Mutations in a minibinder against Clostridium FliT

Target, the flagellar protein FliT: MLYEFLKEYRDLNMNIINALNDDNIDLVEELLNKKDKLIKKIETIEYSKQEFKKIVLDLKLNESEKMLNQLSMVKKQEYRKEINSINKGKNANRIYGNTRKNIFLEKFI

Starting minibinder: SLEELKARLEAEKELAKKLAEEEDVSPSAAARLALIEAFTIPLLELQIVVREYLEQKRAAKKEEKKGGGKKKKPKN

The two are predicted to dock like this:
Amino acid sequence: MLYEFLKEYRDLNMNIINALNDDNIDLVEELLNKKDKLIKKIETIEYSKQEFKKIVLDLKLNESEKMLNQLSMVKKQEYRKEINSINKGKNANRIYGNTRKNIFLEKFI
Amino acid sequence: SLEELKARLEAEKELAKKLAEEEDVSPSAAARLALIEAFTIPLLELQIVVREYLEQKRAAKKEEKKGGGKKKKPKN
Repeated sequence: MLYEFLKEYRDLNMNIINALNDDNIDLVEELLNKKDKLIKKIETIEYSKQEFKKIVLDLKLNESEKMLNQLSMVKKQEYRKEINSINKGKNANRIYGNTRKNIFLEKFI
Repeated sequence: SLEELKARLEAEKELAKKLAEEEDVSPSAAARLALIEAFTIPLLELQIVVREYLEQKRAAKKEEKKGGGKKKKPKN
């Protein structure tokens, strides 16, 4: 039933928002996979555009989607910056470690 | 996989564009378009961001643990 699936969709959005705020990114990915499966179930149901929009309004899905989208944009920027910091530190450590690894391998030749 | 998610996103965007140009063709096409635009595309965009982050963070964390194997014994 479309109403029950869209209600579950709303609940998933709130759970994803909470997981993003907790920086539990593994949980976020798991919840997004559940959301994808739910959307695929909704695709198998016959409904009108008008019925879909009515339920979206009744459940205030636009509000939860807007909240999720705004948080996702903030988190995307944070994640990209964090990865760049890790890569800069990793590159420095990797250069040092590679030098030691090469000396060790030459010994075994 | 990240590449599969990106391919799905582009395919869904193309489908949404096609359905929007033929909006009056059928009620089922209009309903499909509403679902794709409201839910599917935003979902895929976030999945891609999260997968990119997790893959890079997992790779960095795994390298840090191996680099942690270079934990130097304190000289006594």

All structures and changes in binding described here were predicted, not measured.

1. Q56F+E63Q left predicted binding unchanged. On the binder's second helix, F56 kept the glutamine's contact with target I83 and reached I86, while Q63 largely let go of target K90. The added hydrophobic contact brought no net gain, and the starting design remained the parent.

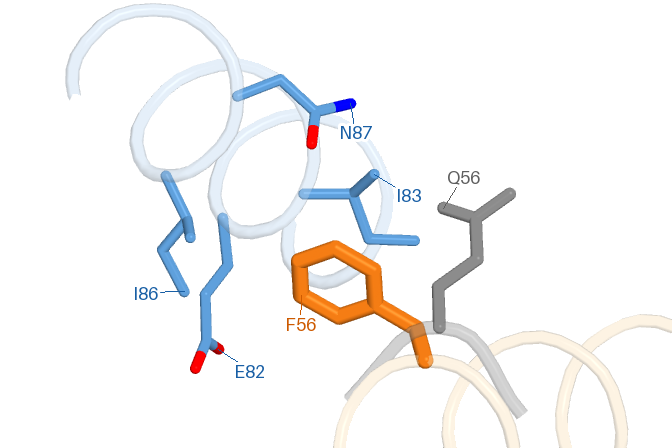
Q56F near target I83 and I86, with the old side chain gray, the new one orange and target residues blue. Throughout, dashed lines are the polar contacts of just the one model drawn; the description keeps to bonds found in a majority of the models.

2. R8Q+L43R also made no appreciable difference to predicted affinity. In the first helix, Q8 gave up a salt bridge to target D36 and an unfavorable approach to K40. In the second, R43 bridged to D36 while still lying against target L32 and K35, so one ion pair may have replaced another.

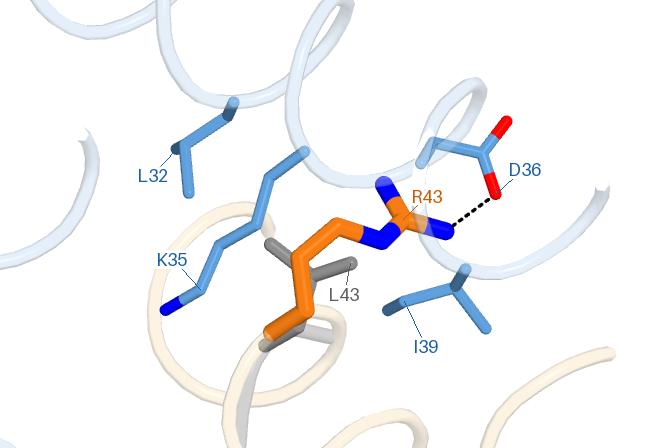
L43R beside target L32, K35, D36 and I39.

3. R8A+F39Y+L43G reduced predicted binding. A8 lost the bridge to target D36. Y39 traded target L6, I39 and F52 for E65 and a hydrogen bond to N62. G43 abandoned nearly all the leucine's packing, and glycine also tends to destabilize helices, though the three effects were not separated.

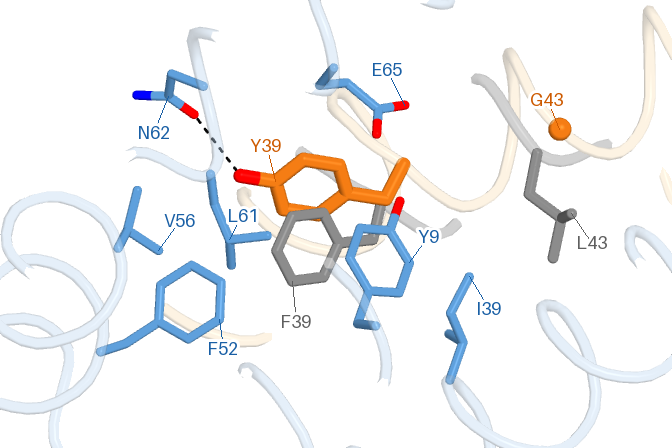
F39Y+L43G, with target Y9, I39, F52, N62 and E65.

4. With L43D+Y53R, predicted affinity held level. D43 still touched target K35 and I39 but put a negative charge near D36. R53 lost target I83 and turned the tyrosine's hydrogen bond with E82 into a salt bridge, which may have compensated.

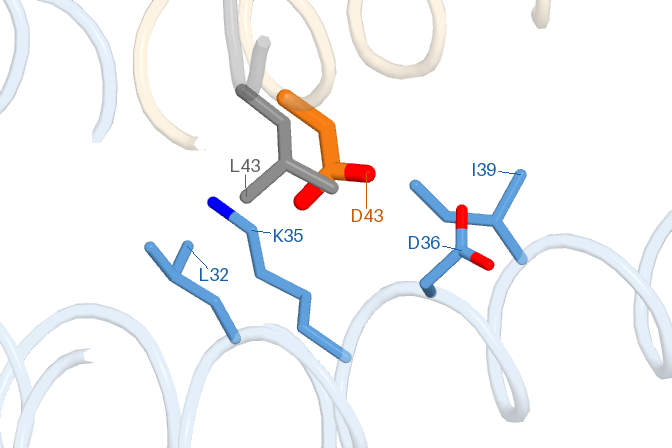
L43D among target L32, K35, D36 and I39.

5. A34I+Q47V+L54F was expected to be a weaker binder. The pose shifted, leaving I34 only grazing target F52 and F54 without the leucine's contacts to target I25 and E29. Valine could not make Q47's hydrogen bond to target N33. More hydrophobic side chains had, if anything, fitted less closely.

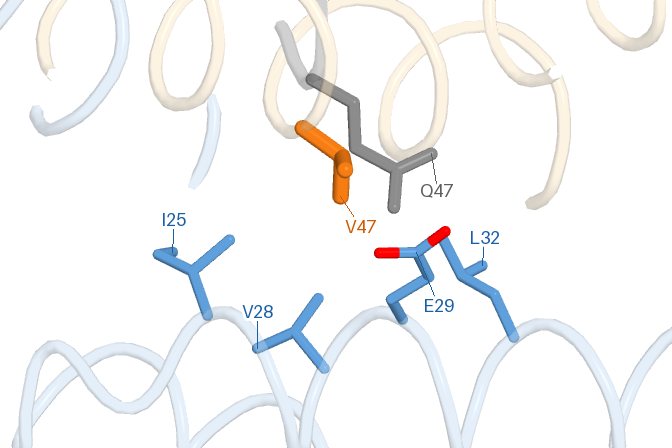
Q47V near target I25, V28, E29 and L32, with the old binder laid onto the new pose.

6. Predicted affinity was lower for L35F+L54F+K57R. F54 added contact with target D26, and R57 formed a salt bridge to target E82. However, F35 lost target E43, and nearby binder F39 came away from target L6 and I39, suggesting that a ring at 35 disturbed the local packing.

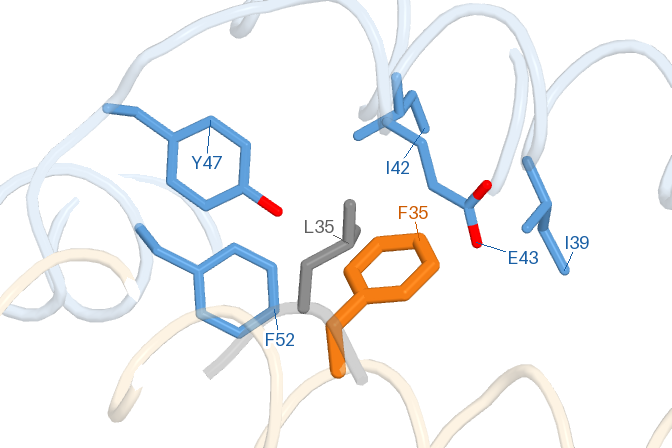
L35F against target I39, I42, E43 and F52.

7. A38Y+T40M+L43Q lowered predicted affinity. Alanine 38 had sat against target F52, whereas the tyrosine only brushed Y9, N62 and E65, perhaps for lack of room. M40 gained target I39. Q43 lost that residue but hydrogen-bonded to the target backbone at L32, and binder Q47 lost its bond to target N33.

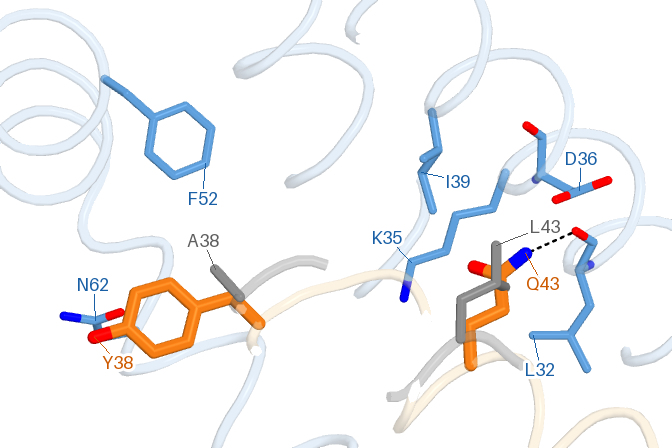
L43Q+A38Y, with target L32, K35, D36, F52 and N62.

8. E52A+K70R had essentially no effect on predicted binding. Neither binder position, one in the second helix and one in the tail, made steady contact with the target before or after.

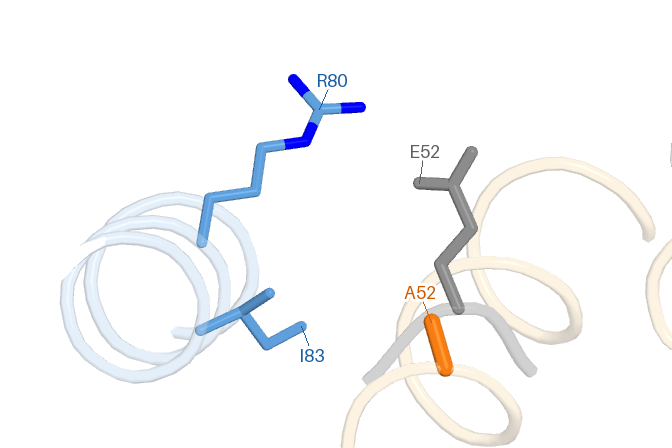
E52A, with target R80 and I83.

9. A31S+F39Y matched the parent in predicted affinity. S31 loosened the alanine's contact with target Y47. Y39 exchanged target L6 for E65 but this time kept I39 and F52, so the tyrosine alone probably did not account for trial 3.

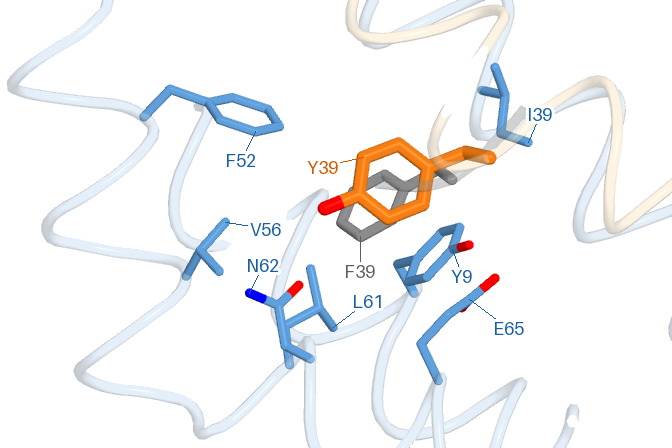
F39Y among target Y9, I39, F52 and E65.

10. Q47F+R51M+K57R was expected to be a much weaker binder. No reliable pose emerged, so the new contacts are unknown. The mutations removed Q47's hydrogen bond to target N33 and R51's salt bridge to target E29, a plausible cost of putting hydrophobic side chains opposite polar ones.

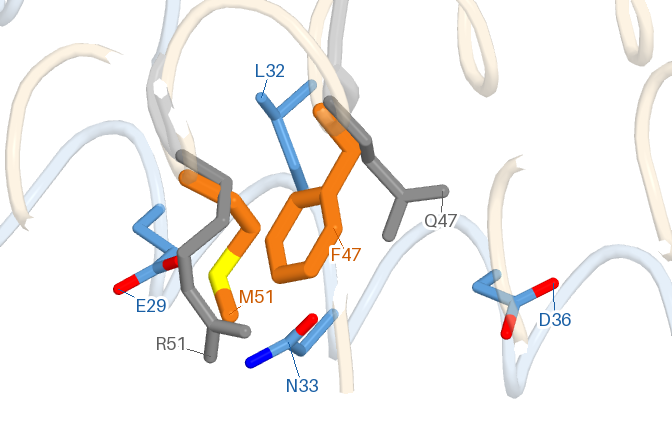
Q47F+R51M near target E29, L32 and N33, with the variant laid onto the parent's pose.

11. L46M+V49F improved predicted binding and became the parent. Both lie midway along the second helix. The longer, flexible M46 kept target L32, L68 and S72 and reached L20, while F49 added target Y79 to the valine's contact with K76. Binder R32 also gained a salt bridge to target E43. Fuller hydrophobic packing is the likely reason, though either mutation could be responsible.

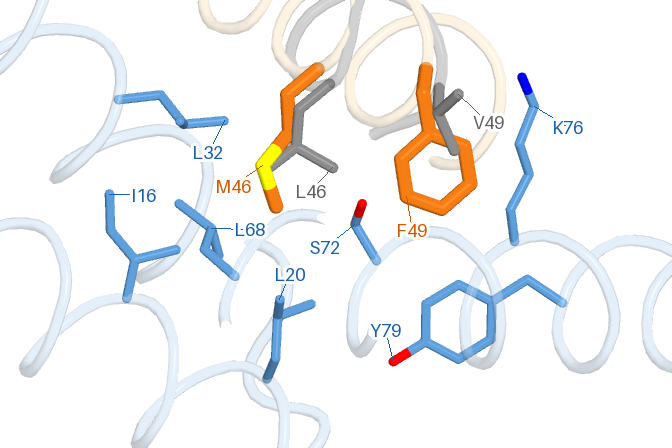
L46M+V49F, with target L20, L32, L68, S72, K76 and Y79.

12. For L43M+G69T+P74Y, predicted binding was unchanged from the new parent. M43 retained the leucine's contacts with target K35, D36 and I39 but lost L32, apparently an even trade. The two tail positions stayed clear of the target.

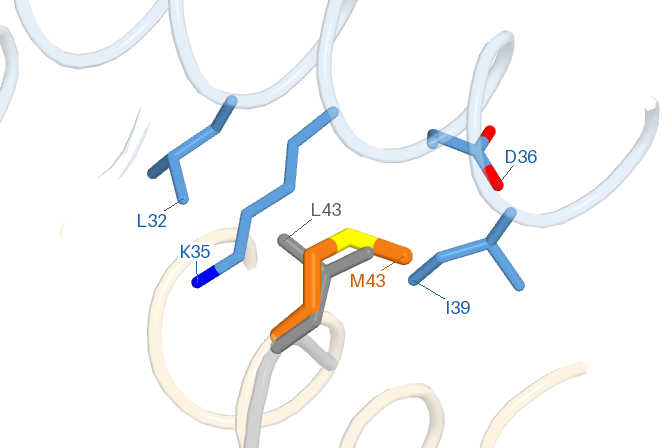
L43M beside target L32, K35, D36 and I39.

13. E12F+L43G sharply reduced predicted binding. F12 removed a like-charge approach to target E43 but hardly touched it. G43 lost all the leucine's contacts, and binder R32 and M46 lost target E43 and L68, respectively. With trial 3, this suggested that position 43 needed a side chain, although glycine was never tested alone.

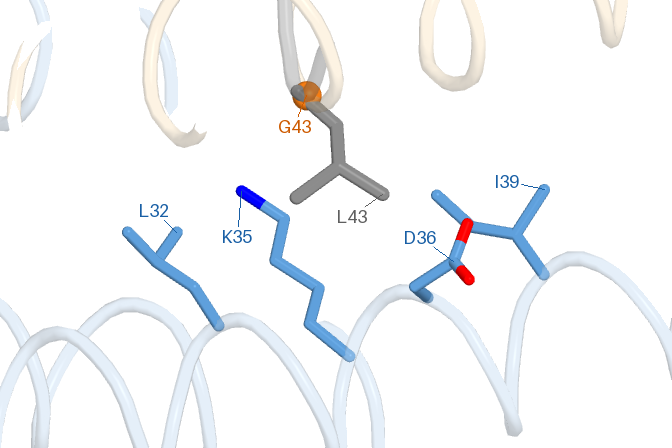
L43G opposite target L32, K35, D36 and I39.

14. Predicted affinity was much higher with F39L+L43M+P74Y, which was carried forward. M43 and Y74 behaved as in trial 12, where they had brought no gain, pointing to F39L as the main cause. Leucine dropped the ring's contacts with target V56, L61 and E65, kept Y9, I39 and F52, and gained a backbone hydrogen bond with Y9. Binder A31 gained another with target Y47, so the smaller side chain may have let the helix settle closer.

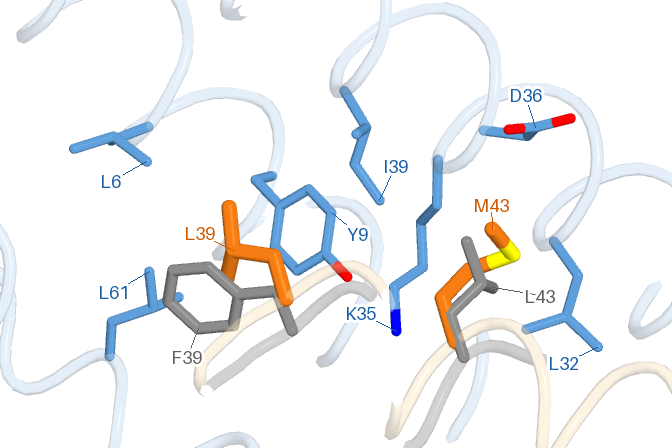
F39L+L43M, with target Y9, K35, D36 and I39.

15. A30L+P42L+K57L lowered predicted affinity greatly. In the parent, A30 rested on target K49, while P42 and K57 only grazed target E65 and I83. The leucines may have crowded the interface, or losing proline may have reshaped the helix, but without a trustworthy pose the cause remained open.

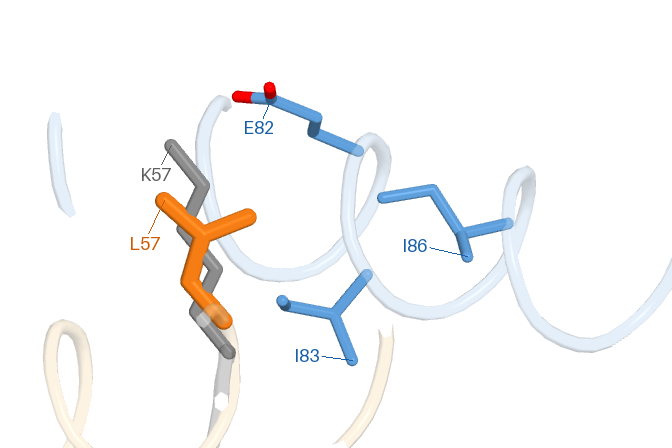
K57L near target E82, I83 and I86.

16. E64A+K72P left predicted affinity where it was. Position 64, late in the binder's second helix, and position 72, in its tail, had no lasting target contact in either form.

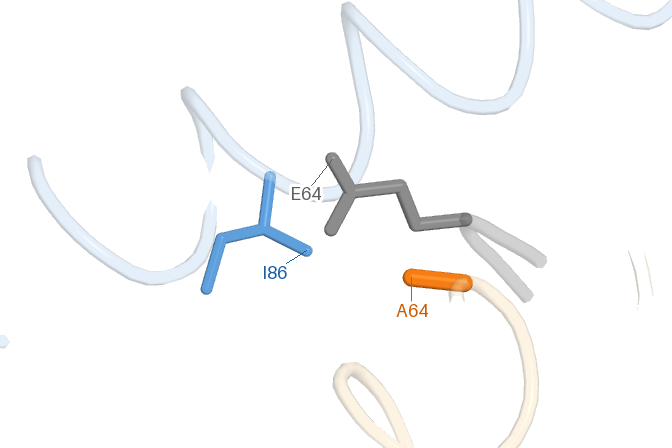
E64A, with target I86.

17. L54K+K61L+E64A was expected to be a stronger binder and became the parent. K54 preserved the leucine's packing on target I25 and added salt bridges to D26 and E29, as suits a long aliphatic chain with a positive tip. L61 reached target I86, which the lysine had not. A64 barely met I86 and had shown no benefit in trial 16, so the gain probably came from K54, L61 or both.

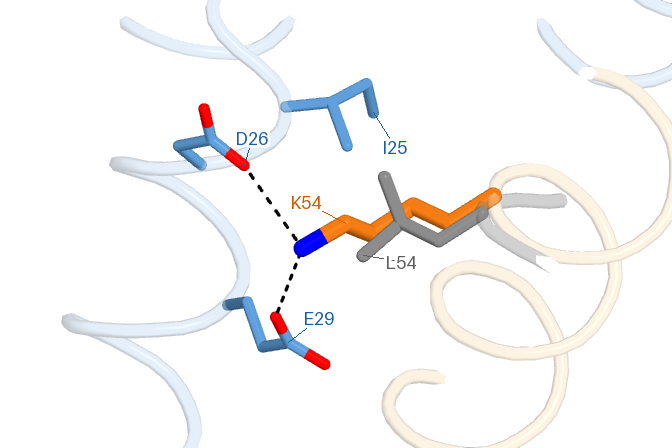
L54K beside target I25, D26 and E29.

18. L35F+L39V reduced predicted binding. The pose moved, and of the leucine's target partners F35 kept I39 but lost I42, E43 and F52. V39 touched only target E65, giving up the leucine's packing and the hydrogen bond with Y9. Binder A31 also left target Y47. Both leucines seem to have fitted this patch better than a ring and a short, branched side chain.

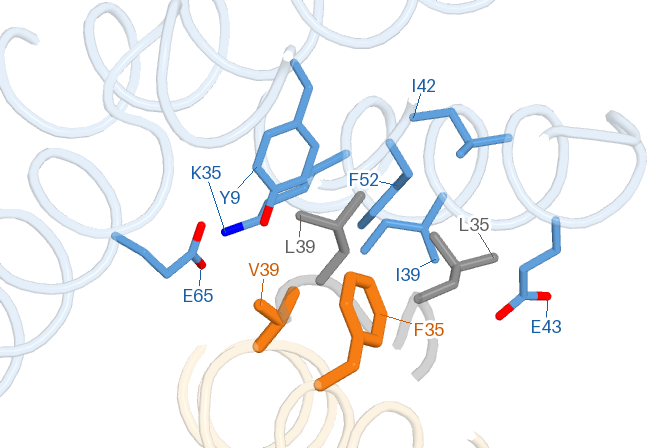
L39V+L35F, with target Y9, I39, I42, F52 and E65.

The best design came from trial 17. It carried F39L+L43M+L46M+V49F+L54K+K61L+E64A+P74Y, had a confidently modelled interface, and was predicted to bind much more strongly than the start.

Final minibinder: SLEELKARLEAEKELAKKLAEEEDVSPSAAARLALIEALTIPMLEMQIFVREYKEQKRAALKEAKKGGGKKKKYKN

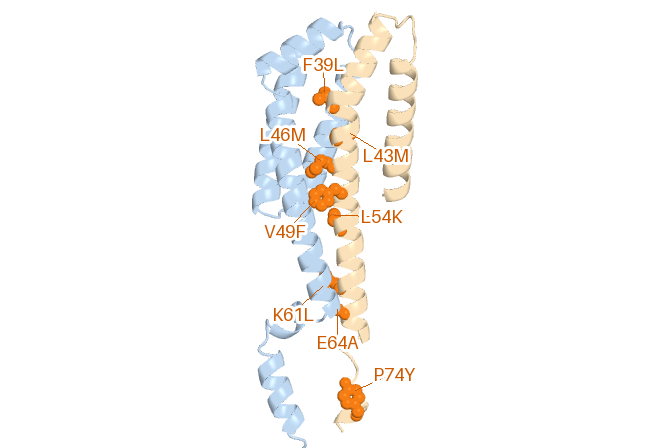
The final complex, with the target pale blue, the binder pale orange and side chains that differ from the start as orange spheres.

The predictions favor a binder whose second helix carries the interface with closely fitted side chains. Leucines at binder 35 and 39 suit the hydrophobic patch around target Y9, I39, I42 and F52, with alanines at 30, 31, 34 and 38. Position 43 accepts varied chemistry. Farther along, M46 and F49 cover target L32, L68 and Y79, Y53 lies on I25 and I83, and L61 meets I86. The target's polar residues favor complementary partners: binder Q47 for N33, and positive side chains at 8 for D36, 32 for E43, 51 and 54 for E29, and 57 for E82.

Changes to avoid, all inferred from combined mutations, are glycine at 43, phenylalanine at 35, valine at 39, bulk at 30, 34 or 38, and hydrophobic replacements at 47 or 51. Mutating the tail offered no evident predicted benefit.